The target is the antirestriction protein ArdA from Erwiniaceae, possibly a single domain of it; proteins of this family mimic DNA and so block restriction enzymes.

Target sequence: MNFTNLIVSTFLTVNTFAKYNRGILCIKTIDPASYETEADFYARCKEIHADEISPEFLFESPTGLPSAIVNEYGLNWGLMAELVRHEKDGNGQAFISFLKLKGECSAEYFEQSFIDHAENQVAALEVIADMDSLLEPLPEALRGYFDFEAYARDLFLNEYDLFEGCVFRKI

The binder is a minibinder of 68 residues, whose starting sequence is as follows.

Starting design: SKEFEDELQKEFAEFIDELQDEGNEYVDELRKSGLLSFKEVKEIAQALVPGFVSMKTEFRQFMRELAQ

Here is the predicted structure of the unmutated complex.
């Protein structure tokens, strides 16, 4: 397990429907990112609830995991695995932010949409301009007179999103 | 060493697991007391969870610094 990245700790608590229906709560945490396989993850869940022969798991109190990956009734292991993959590339937080913005969607959609990080819309414009050549039509002699703040506002109304420090194309 | 780091990881995991078992017993005693609603017991249970997040995060940072 690799915890050297800057992702906020990702974990949730795991209960069972049987315990929940009796009003019994469980605060034992499990970190889905720490498991190589879905089977290993559920083996730990079963170990936590070893008092039950056929537990049906209820996931609660997610931390660092968007609802597109985990909610009360399940874990989207495919998206969880993609989060781990993008974290290895340094883009785990961007992937989480995208899922918060768009909801449940494919990792491919994220990959087509994500541009880079930026602190604000004007900084984002600089990144977009480099990536998509948006300022190429603007003569260099005129750039000192150009209202970049107004242009950025228009772009982020219609064509881009800036969310949690991440710049995404609207596609 | 790798063996030392693996032993520290194991000991920390066991410590957290034991602390969470104690937390479960505490929450269950609150439930059994009849003095609190289910919503109130659940709020207390959920308020314990951020402490475990913080402990795990701090341990991960410590292990990263140790590996350097």
């Amino acid at each position: 397990m690799n915890f050297t990245n800057l992702i906020v700790s990702t974990f949730l608590t795991v209960n069972t429907f049987a315990k929940y229906n009796r009003g019994i709560l469980c605060i034992k945490t499990i970190d889905p990112a720490s498991y190589e396989t879905e089977a290993d993850f559920y083996a730990r869940c079963k170990e936590i609830h070893a008092d039950e022969i056929s537990p049906e798991f209820l996931f609660e109190s997610p931390t660092g995991l968007p609802s597109a990956i985990v909610n009360e009734y399940g874990l989207n292991w495919g998206l969880m695995a993609e989060l781990v993959r993008h974290e290895k590339d340094g883009n785990g937080q961007a992937f989480i932010s995208f899922l918060k913005l768009k909801g449940e969607c494919s990792a491919e959609y994220f990959e087509q949409s994500f541009i880079d990080h930026a602190e604000n819309q004007v900084a984002a414009l600089e990144v977009i301009a480099d990536m998509d050549s948006l300022l190429e039509p603007l003569p260099e002699a005129l750039r000192g007179y150009f209202d970049f703040e107004a242009y950025a506002r228009d772009l982020f109304l219609n064509e881009y999103d800036l969310f949690e420090g991440c710049v995404f194309r609207k596609i | 060493s790798k063996e030392f780091e693996d032993e520290l990881q194991k000991e920390f995991a066991e410590f957290i697991d034991e602390l969470q078992d104690e937390g479960n017993e505490y929450v269950d005693e609150l439930r059994k007391s009849g003095l609190l609603s289910f919503k109130e017991v659940k709020e207390i249970a959920q308020a314990l969870v951020p402490g475990f997040v913080s402990m795990k995060t701090e341990f991960r940072q410590f292990m990263r610094e140790l590996a350097q």

The structures described here are computed, and every statement about binding is a structure prediction model's reasonable guess, not a laboratory result.

The modelled site centres on a loop of the target running from Gly23 to Asp31. It offers greasy side chains (Leu25, Cys26, Ile27), exposed backbone and a positive charge at Lys28. Around it lie Phe3, Ser9, Phe11 and Thr13, the acidic Glu60, and Arg44 on a helix. The binder meets this surface with two helices. On helix 1, Asp17 and Asp21 form salt bridges with Lys28, Asp17 also reaches Arg44, and Gln20, Asn24, Val27 and Arg31 follow the loop. On helix 2, Phe38, Leu48, Val49, Phe52 and Val53 supply mostly nonpolar contacts, while Lys42, Lys56, Thr57 and Arg60 add polar ones.

The first variant carries R60Y, near the end of the binder's helix 2. My guess is that R60Y leaves binding about unchanged, and the starting design remains the running best. Arg60 lies against the target's Phe3 and forms a salt bridge with its Asp31. Tyr60 gives up that charge pairing but rests on both Phe3 and Phe11. Aromatic contact probably compensates for the lost salt bridge.

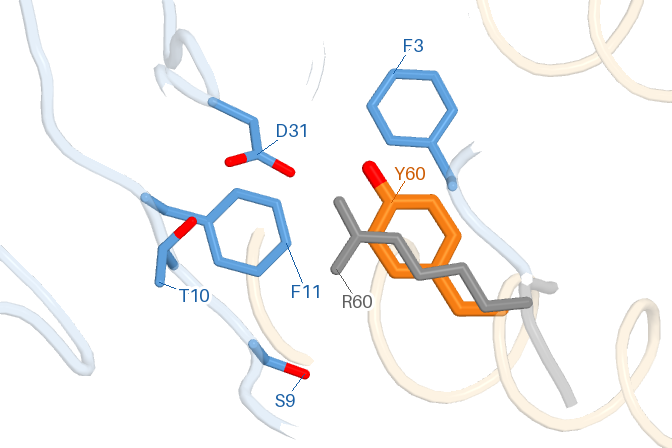
R60Y, with the old side chain in gray, the new one in orange and the target's Phe3, Ser9, Thr10, Phe11 and Asp31 in blue. Dashes in these pictures mark polar contacts in a single prediction; the text follows the consensus of the predictions, so the two can differ.

The next variant places a branched, wholly nonpolar side chain on helix 1 through N24I. In terms of binding the target, N24I presumably makes the binder far inferior to the running best, so the change is dropped. The side chain of Asn24 hydrogen-bonds to the backbone of the target's Ile27 and also touches Cys26. With Ile24 the model no longer settles on a reliable placement. Isoleucine's side chain cannot form that hydrogen bond, which is the likeliest reason for the loss.

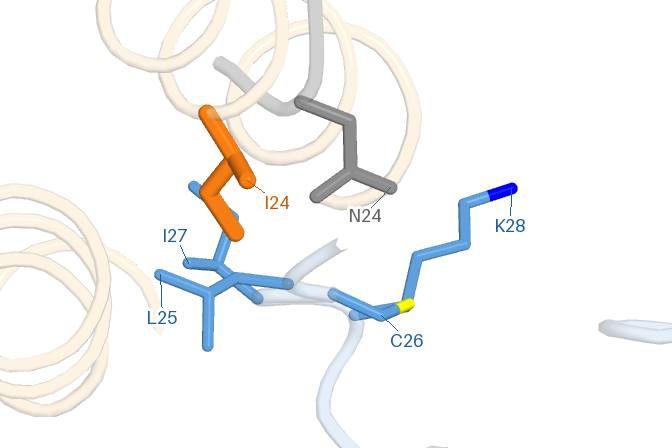
N24I, laid onto the earlier design's pose, beside the target's Leu25, Cys26, Ile27 and Lys28.

The same position is then changed by N24T. The binder with N24T is predicted to outbind the running best, and threonine is carried forward. Thr24 keeps the side-chain hydrogen bond to the backbone of the target's Ile27, though it loses the contact with Cys26. Elsewhere, the binder's Val49 now packs against Ile27. Threonine is close to isoleucine in shape but has a hydroxyl group, so the contrast between the two suggests that polarity matters here.

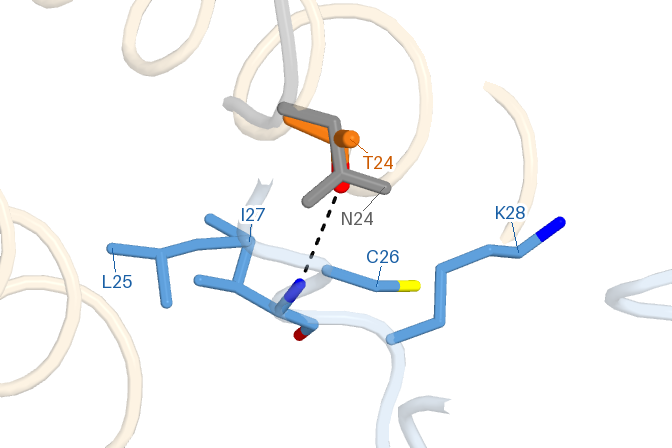
N24T beside the target's Leu25, Cys26, Ile27 and Lys28.

Two conservative changes, V27I on helix 1 and L48I on helix 2, are tried together. After V27I and L48I, the binder is predicted to bind about as before, and neither is kept. Ile27 of the binder still rests on the target's Leu25, as Val27 does. Ile48 has only a marginal contact with the target's Ile27, where Leu48 packs properly. Since all these side chains are nonpolar, a small net effect is unsurprising, but the pair cannot show whether one change offsets the other.

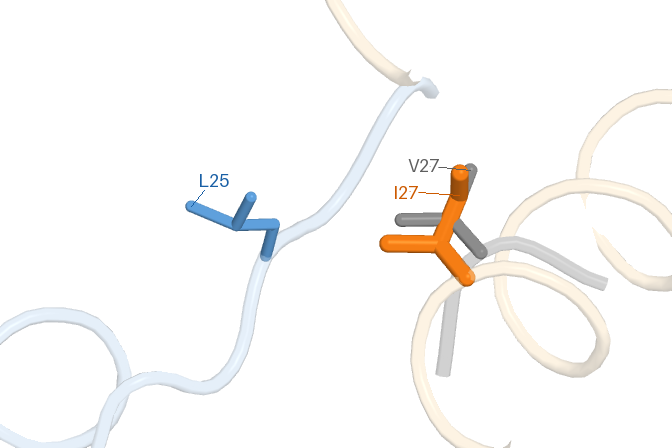
V27I beside the target's Leu25.

Another pair, F52R and R60Q, alters two contact positions on helix 2. For binding to the target, F52R and R60Q together were very harmful by prediction, and the running best stands. Phe52 packs against the target's Ile27, while Arg60 contacts Phe11 and forms a salt bridge with Asp31. With both replaced, no dependable pose is found. The pair puts a charge where an aromatic ring met a nonpolar residue and removes another charge facing Asp31. Either could contribute, and the result does not separate them.

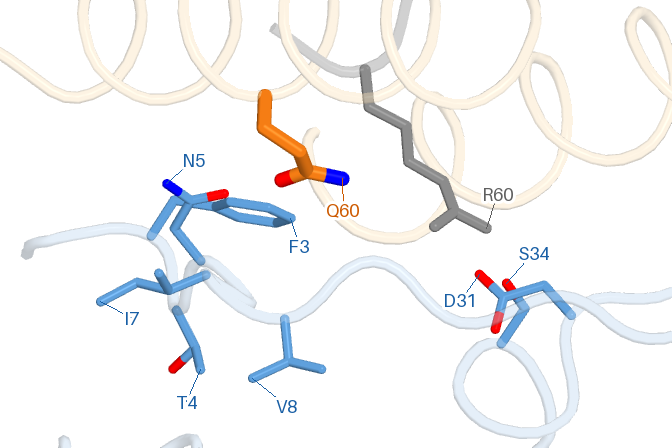
R60Q near the target's Phe3, Thr4, Asn5, Ile7, Val8, Asp31 and Ser34.

V53I lengthens a nonpolar side chain on helix 2 by one carbon. For the V53I variant, we'd expect binding to be about on par with the running best's, so valine stays. Val53 packs against the target's Phe11 and Thr63, and Ile53 does the same. Two binder residues on helix 1, Gln9 and Phe12, gain contact with Phe3, but these additions bring no clear predicted benefit. The local chemistry is essentially preserved.

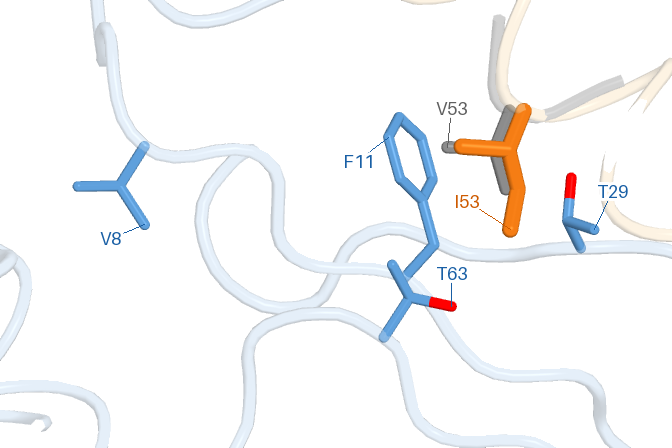
V53I beside the target's Val8, Phe11, Thr29 and Thr63.

Q20E on helix 1 and F38E on helix 2 are introduced together, each adding a negative charge. My guess is that Q20E and F38E together strengthen binding, and both are carried forward. Glu20 keeps the contact with the target's Lys28 and the hydrogen bonds to Thr29, including one to its backbone, and now packs on Thr29 as well. Phe38 had touched Tyr20, Gly23 and Leu25, whereas Glu38 has no steady contact with the target. The binder's Lys42 also loses its contacts with Tyr20 and Leu25. A negative charge beside Lys28 is a plausible source of the gain, but the two changes are not tested apart.

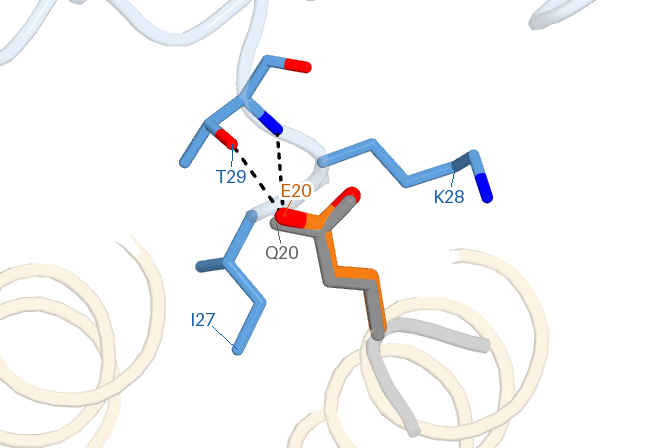
Q20E beside the target's Ile27, Lys28 and Thr29.

A45K puts a long, positively charged side chain on helix 2. In terms of binding the target, A45K presumably makes the binder inferior to the running best, and alanine is retained. Ala45 only grazes the target's Leu25 and Ile27. Lys45 packs on both and forms a salt bridge with Glu60, which on paper looks like an improvement. The binder's Thr24 loses its contact with Cys26, but the listed contacts do not really explain the predicted loss.

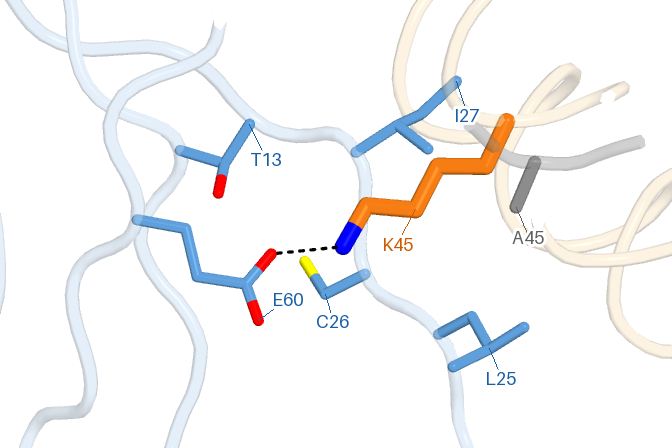
A45K beside the target's Thr13, Leu25, Cys26, Ile27 and Glu60.

K56I replaces a charged residue on helix 2 with a nonpolar one. The binder with K56I is predicted to underperform the running best by a wide margin, and lysine stays. Lys56 packs on the target's Phe11 and hydrogen-bonds to Thr29, both to its side chain and to its backbone. Ile56 still touches Phe11 and Thr29 but cannot make those hydrogen bonds. The whole pose shifts, and Asp17 of the binder loses its salt bridge with Arg44. The missing polar anchor probably accounts for much of the damage.

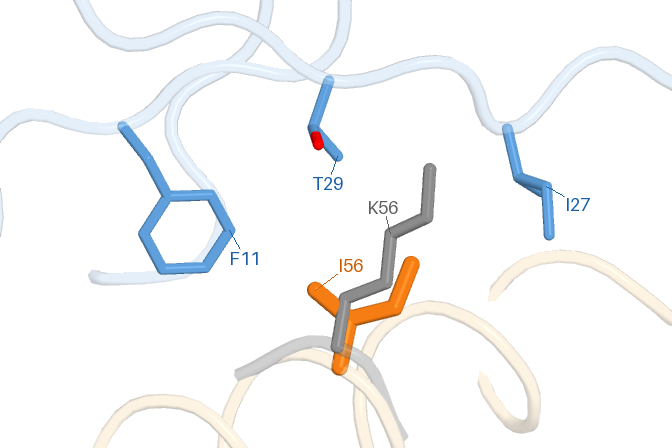
K56I beside the target's Phe11, Ile27 and Thr29, with the old binder laid onto the new pose.

F52H exchanges one aromatic side chain on helix 2 for a smaller, more polar one. After F52H, the binder is predicted to bind about as before, and phenylalanine is kept. Phe52 packs on the target's Ile27, while His52 makes only slight contact with it. The weaker contact has no clear predicted cost, which suggests that this position contributes modestly on its own.

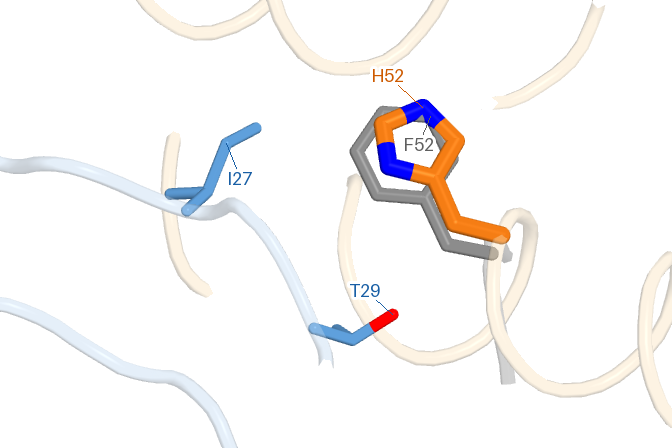
F52H beside the target's Ile27 and Thr29.

E20Q and K56P are combined next, one on each helix. For binding to the target, E20Q and K56P together were very harmful by prediction, and neither is adopted. Both original side chains hydrogen-bond to the target's Thr29, and Glu20 also lies against Lys28. The double variant has no pose the model trusts. Proline generally disrupts a helix and cannot replace lysine's polar side chain, so K56P is a likely contributor, although the pair leaves the shares unresolved.

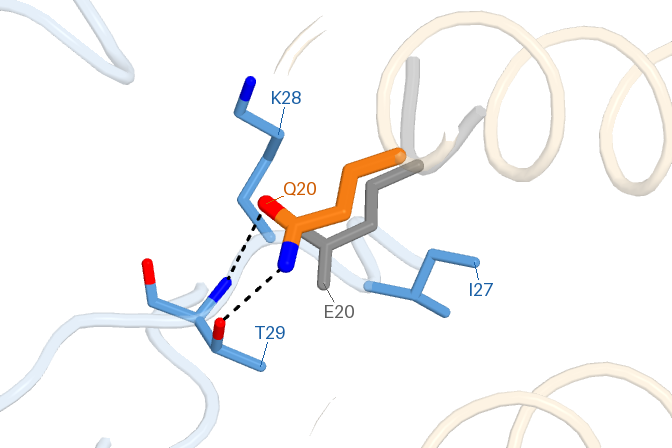
E20Q beside the target's Ile27, Lys28 and Thr29.

V53I returns, now in a binder that already carries Glu20 and Glu38. For the V53I variant, we'd expect binding to be stronger than the running best's, and isoleucine is carried forward. Val53 packs on the target's Phe11, and Ile53 reaches Pro62 as well. Elsewhere on the binder, Arg31 gains a hydrogen bond to the backbone of Gly23 and Arg60 gains one to Ser34. The larger nonpolar side chain probably fills this spot better, but the earlier neutral result suggests that its value depends on the rest of the binder.

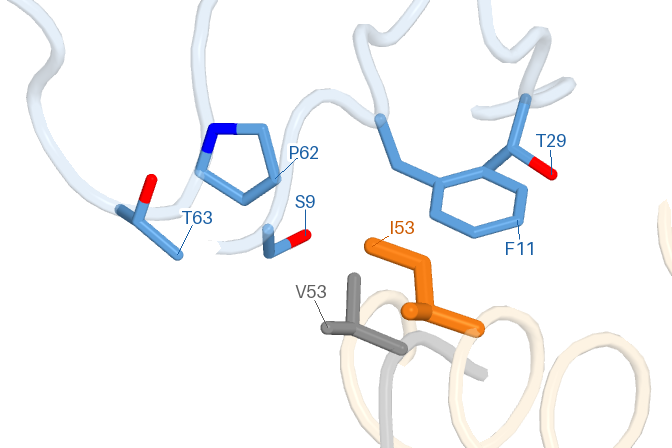
V53I beside the target's Ser9, Phe11, Thr29, Pro62 and Thr63.

E20Y substitutes a bulky aromatic residue for the acid on helix 1. My guess is that E20Y weakens binding severely, so glutamate remains. Glu20 contacts the target's Lys28 and Thr29 and hydrogen-bonds to the latter. With Tyr20, no reliable pose emerges. Tyrosine is larger and lacks the negative charge that suits Lys28, and either difference could be responsible.

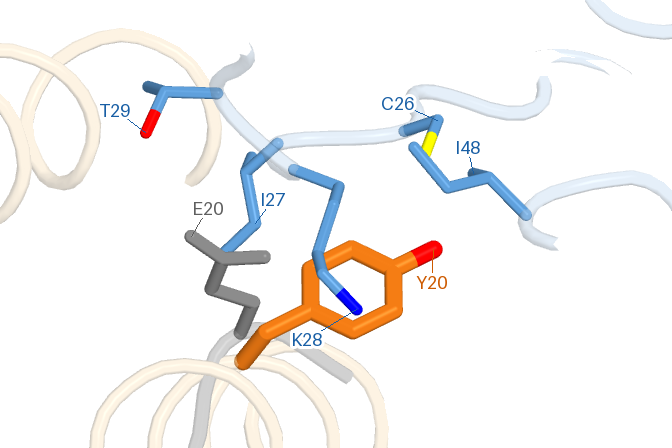
E20Y near the target's Cys26, Ile27, Lys28, Thr29 and Ile48.

D17N and E20Q together remove two negative charges from helix 1. In terms of binding the target, D17N and E20Q presumably make the binder far inferior to the running best, and both acids are kept. Asp17 has a salt bridge with the target's Arg44 and a hydrogen bond from its own backbone to Lys28, while Asn17 scarcely meets either residue. Gln20 still touches Lys28 and hydrogen-bonds to Thr29, but loses the bond to Thr29's backbone. Losing negative charge opposite two basic residues is the simplest explanation, with the shares again unresolved.

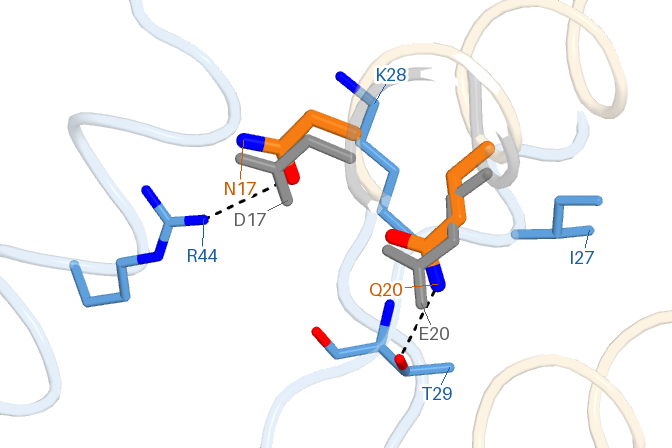
E20Q and D17N beside the target's Ile27, Lys28, Thr29 and Arg44.

K56A trims the helix 2 lysine to a methyl group. The binder with K56A is predicted to underperform the running best, and lysine is retained. Ala56 still packs on the target's Phe11, but both hydrogen bonds to Thr29 disappear. Keeping the nonpolar contact is apparently not enough without the polar one.

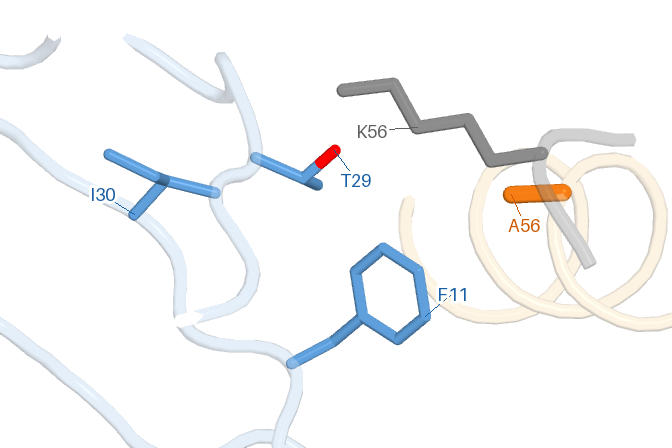
K56A beside the target's Phe11, Thr29 and Ile30.

T24H puts a larger, polar ring on helix 1. After T24H, the binder is predicted to bind less tightly than the running best, and threonine stays. Thr24 packs on the target's Cys26 and hydrogen-bonds to the backbone of Ile27. His24 keeps the Cys26 contact, but its hydrogen bond goes to the backbone of Leu25 instead. Histidine's greater size may prevent it from keeping the original bond.

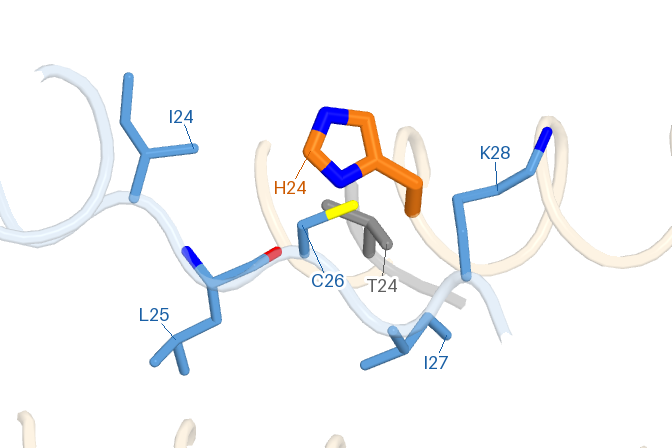
T24H beside the target's Ile24, Leu25, Cys26, Ile27 and Lys28.

The overall best is therefore the starting design with Q20E, N24T, F38E and V53I, and it is predicted to bind far better than the start.

Final design: SKEFEDELQKEFAEFIDELEDEGTEYVDELRKSGLLSEKEVKEIAQALVPGFISMKTEFRQFMRELAQ

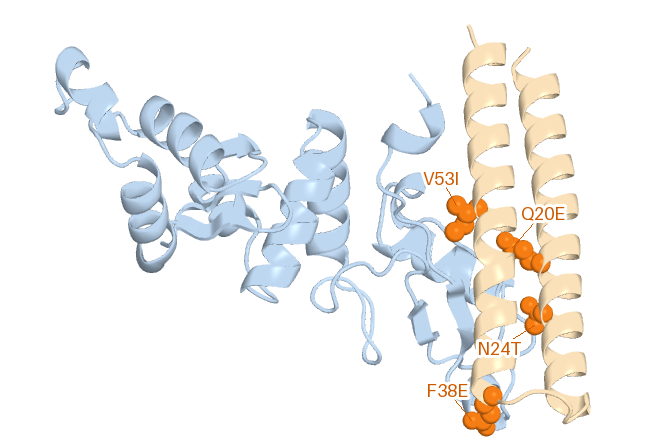
The whole final complex, with the target in pale blue, the binder in pale orange and the side chains that differ from the start as orange spheres.

Taken together, the predictions favor a binder that pairs acids with the target's basic residues and hydrogen-bonds along its loop. On helix 1, they favor acids at positions 17 and 20, facing Lys28, Thr29 and Arg44, although the benefit of Glu20 was seen only alongside F38E and the loss of Asp17 was tested only alongside E20Q. Tyrosine at 20 is best avoided. Position 24 calls for a compact polar side chain that can reach the backbone of Ile27: threonine is favored over asparagine, while histidine and especially isoleucine fare worse.

On helix 2, the predictions favor lysine at position 56, where it joins contact with Phe11 to hydrogen bonds with Thr29; alanine and isoleucine both lose those bonds, and proline failed in a pair. Position 53 suits a nonpolar side chain against Phe11 and Pro62, with isoleucine favored in the final setting. Position 45 is better left small than given a lysine, for reasons the contacts leave unclear. Positions 52 and 60 look more forgiving, since histidine and tyrosine respectively were tolerated there, but F52R with R60Q was not. More contacts alone, as A45K shows, do not guarantee a better prediction.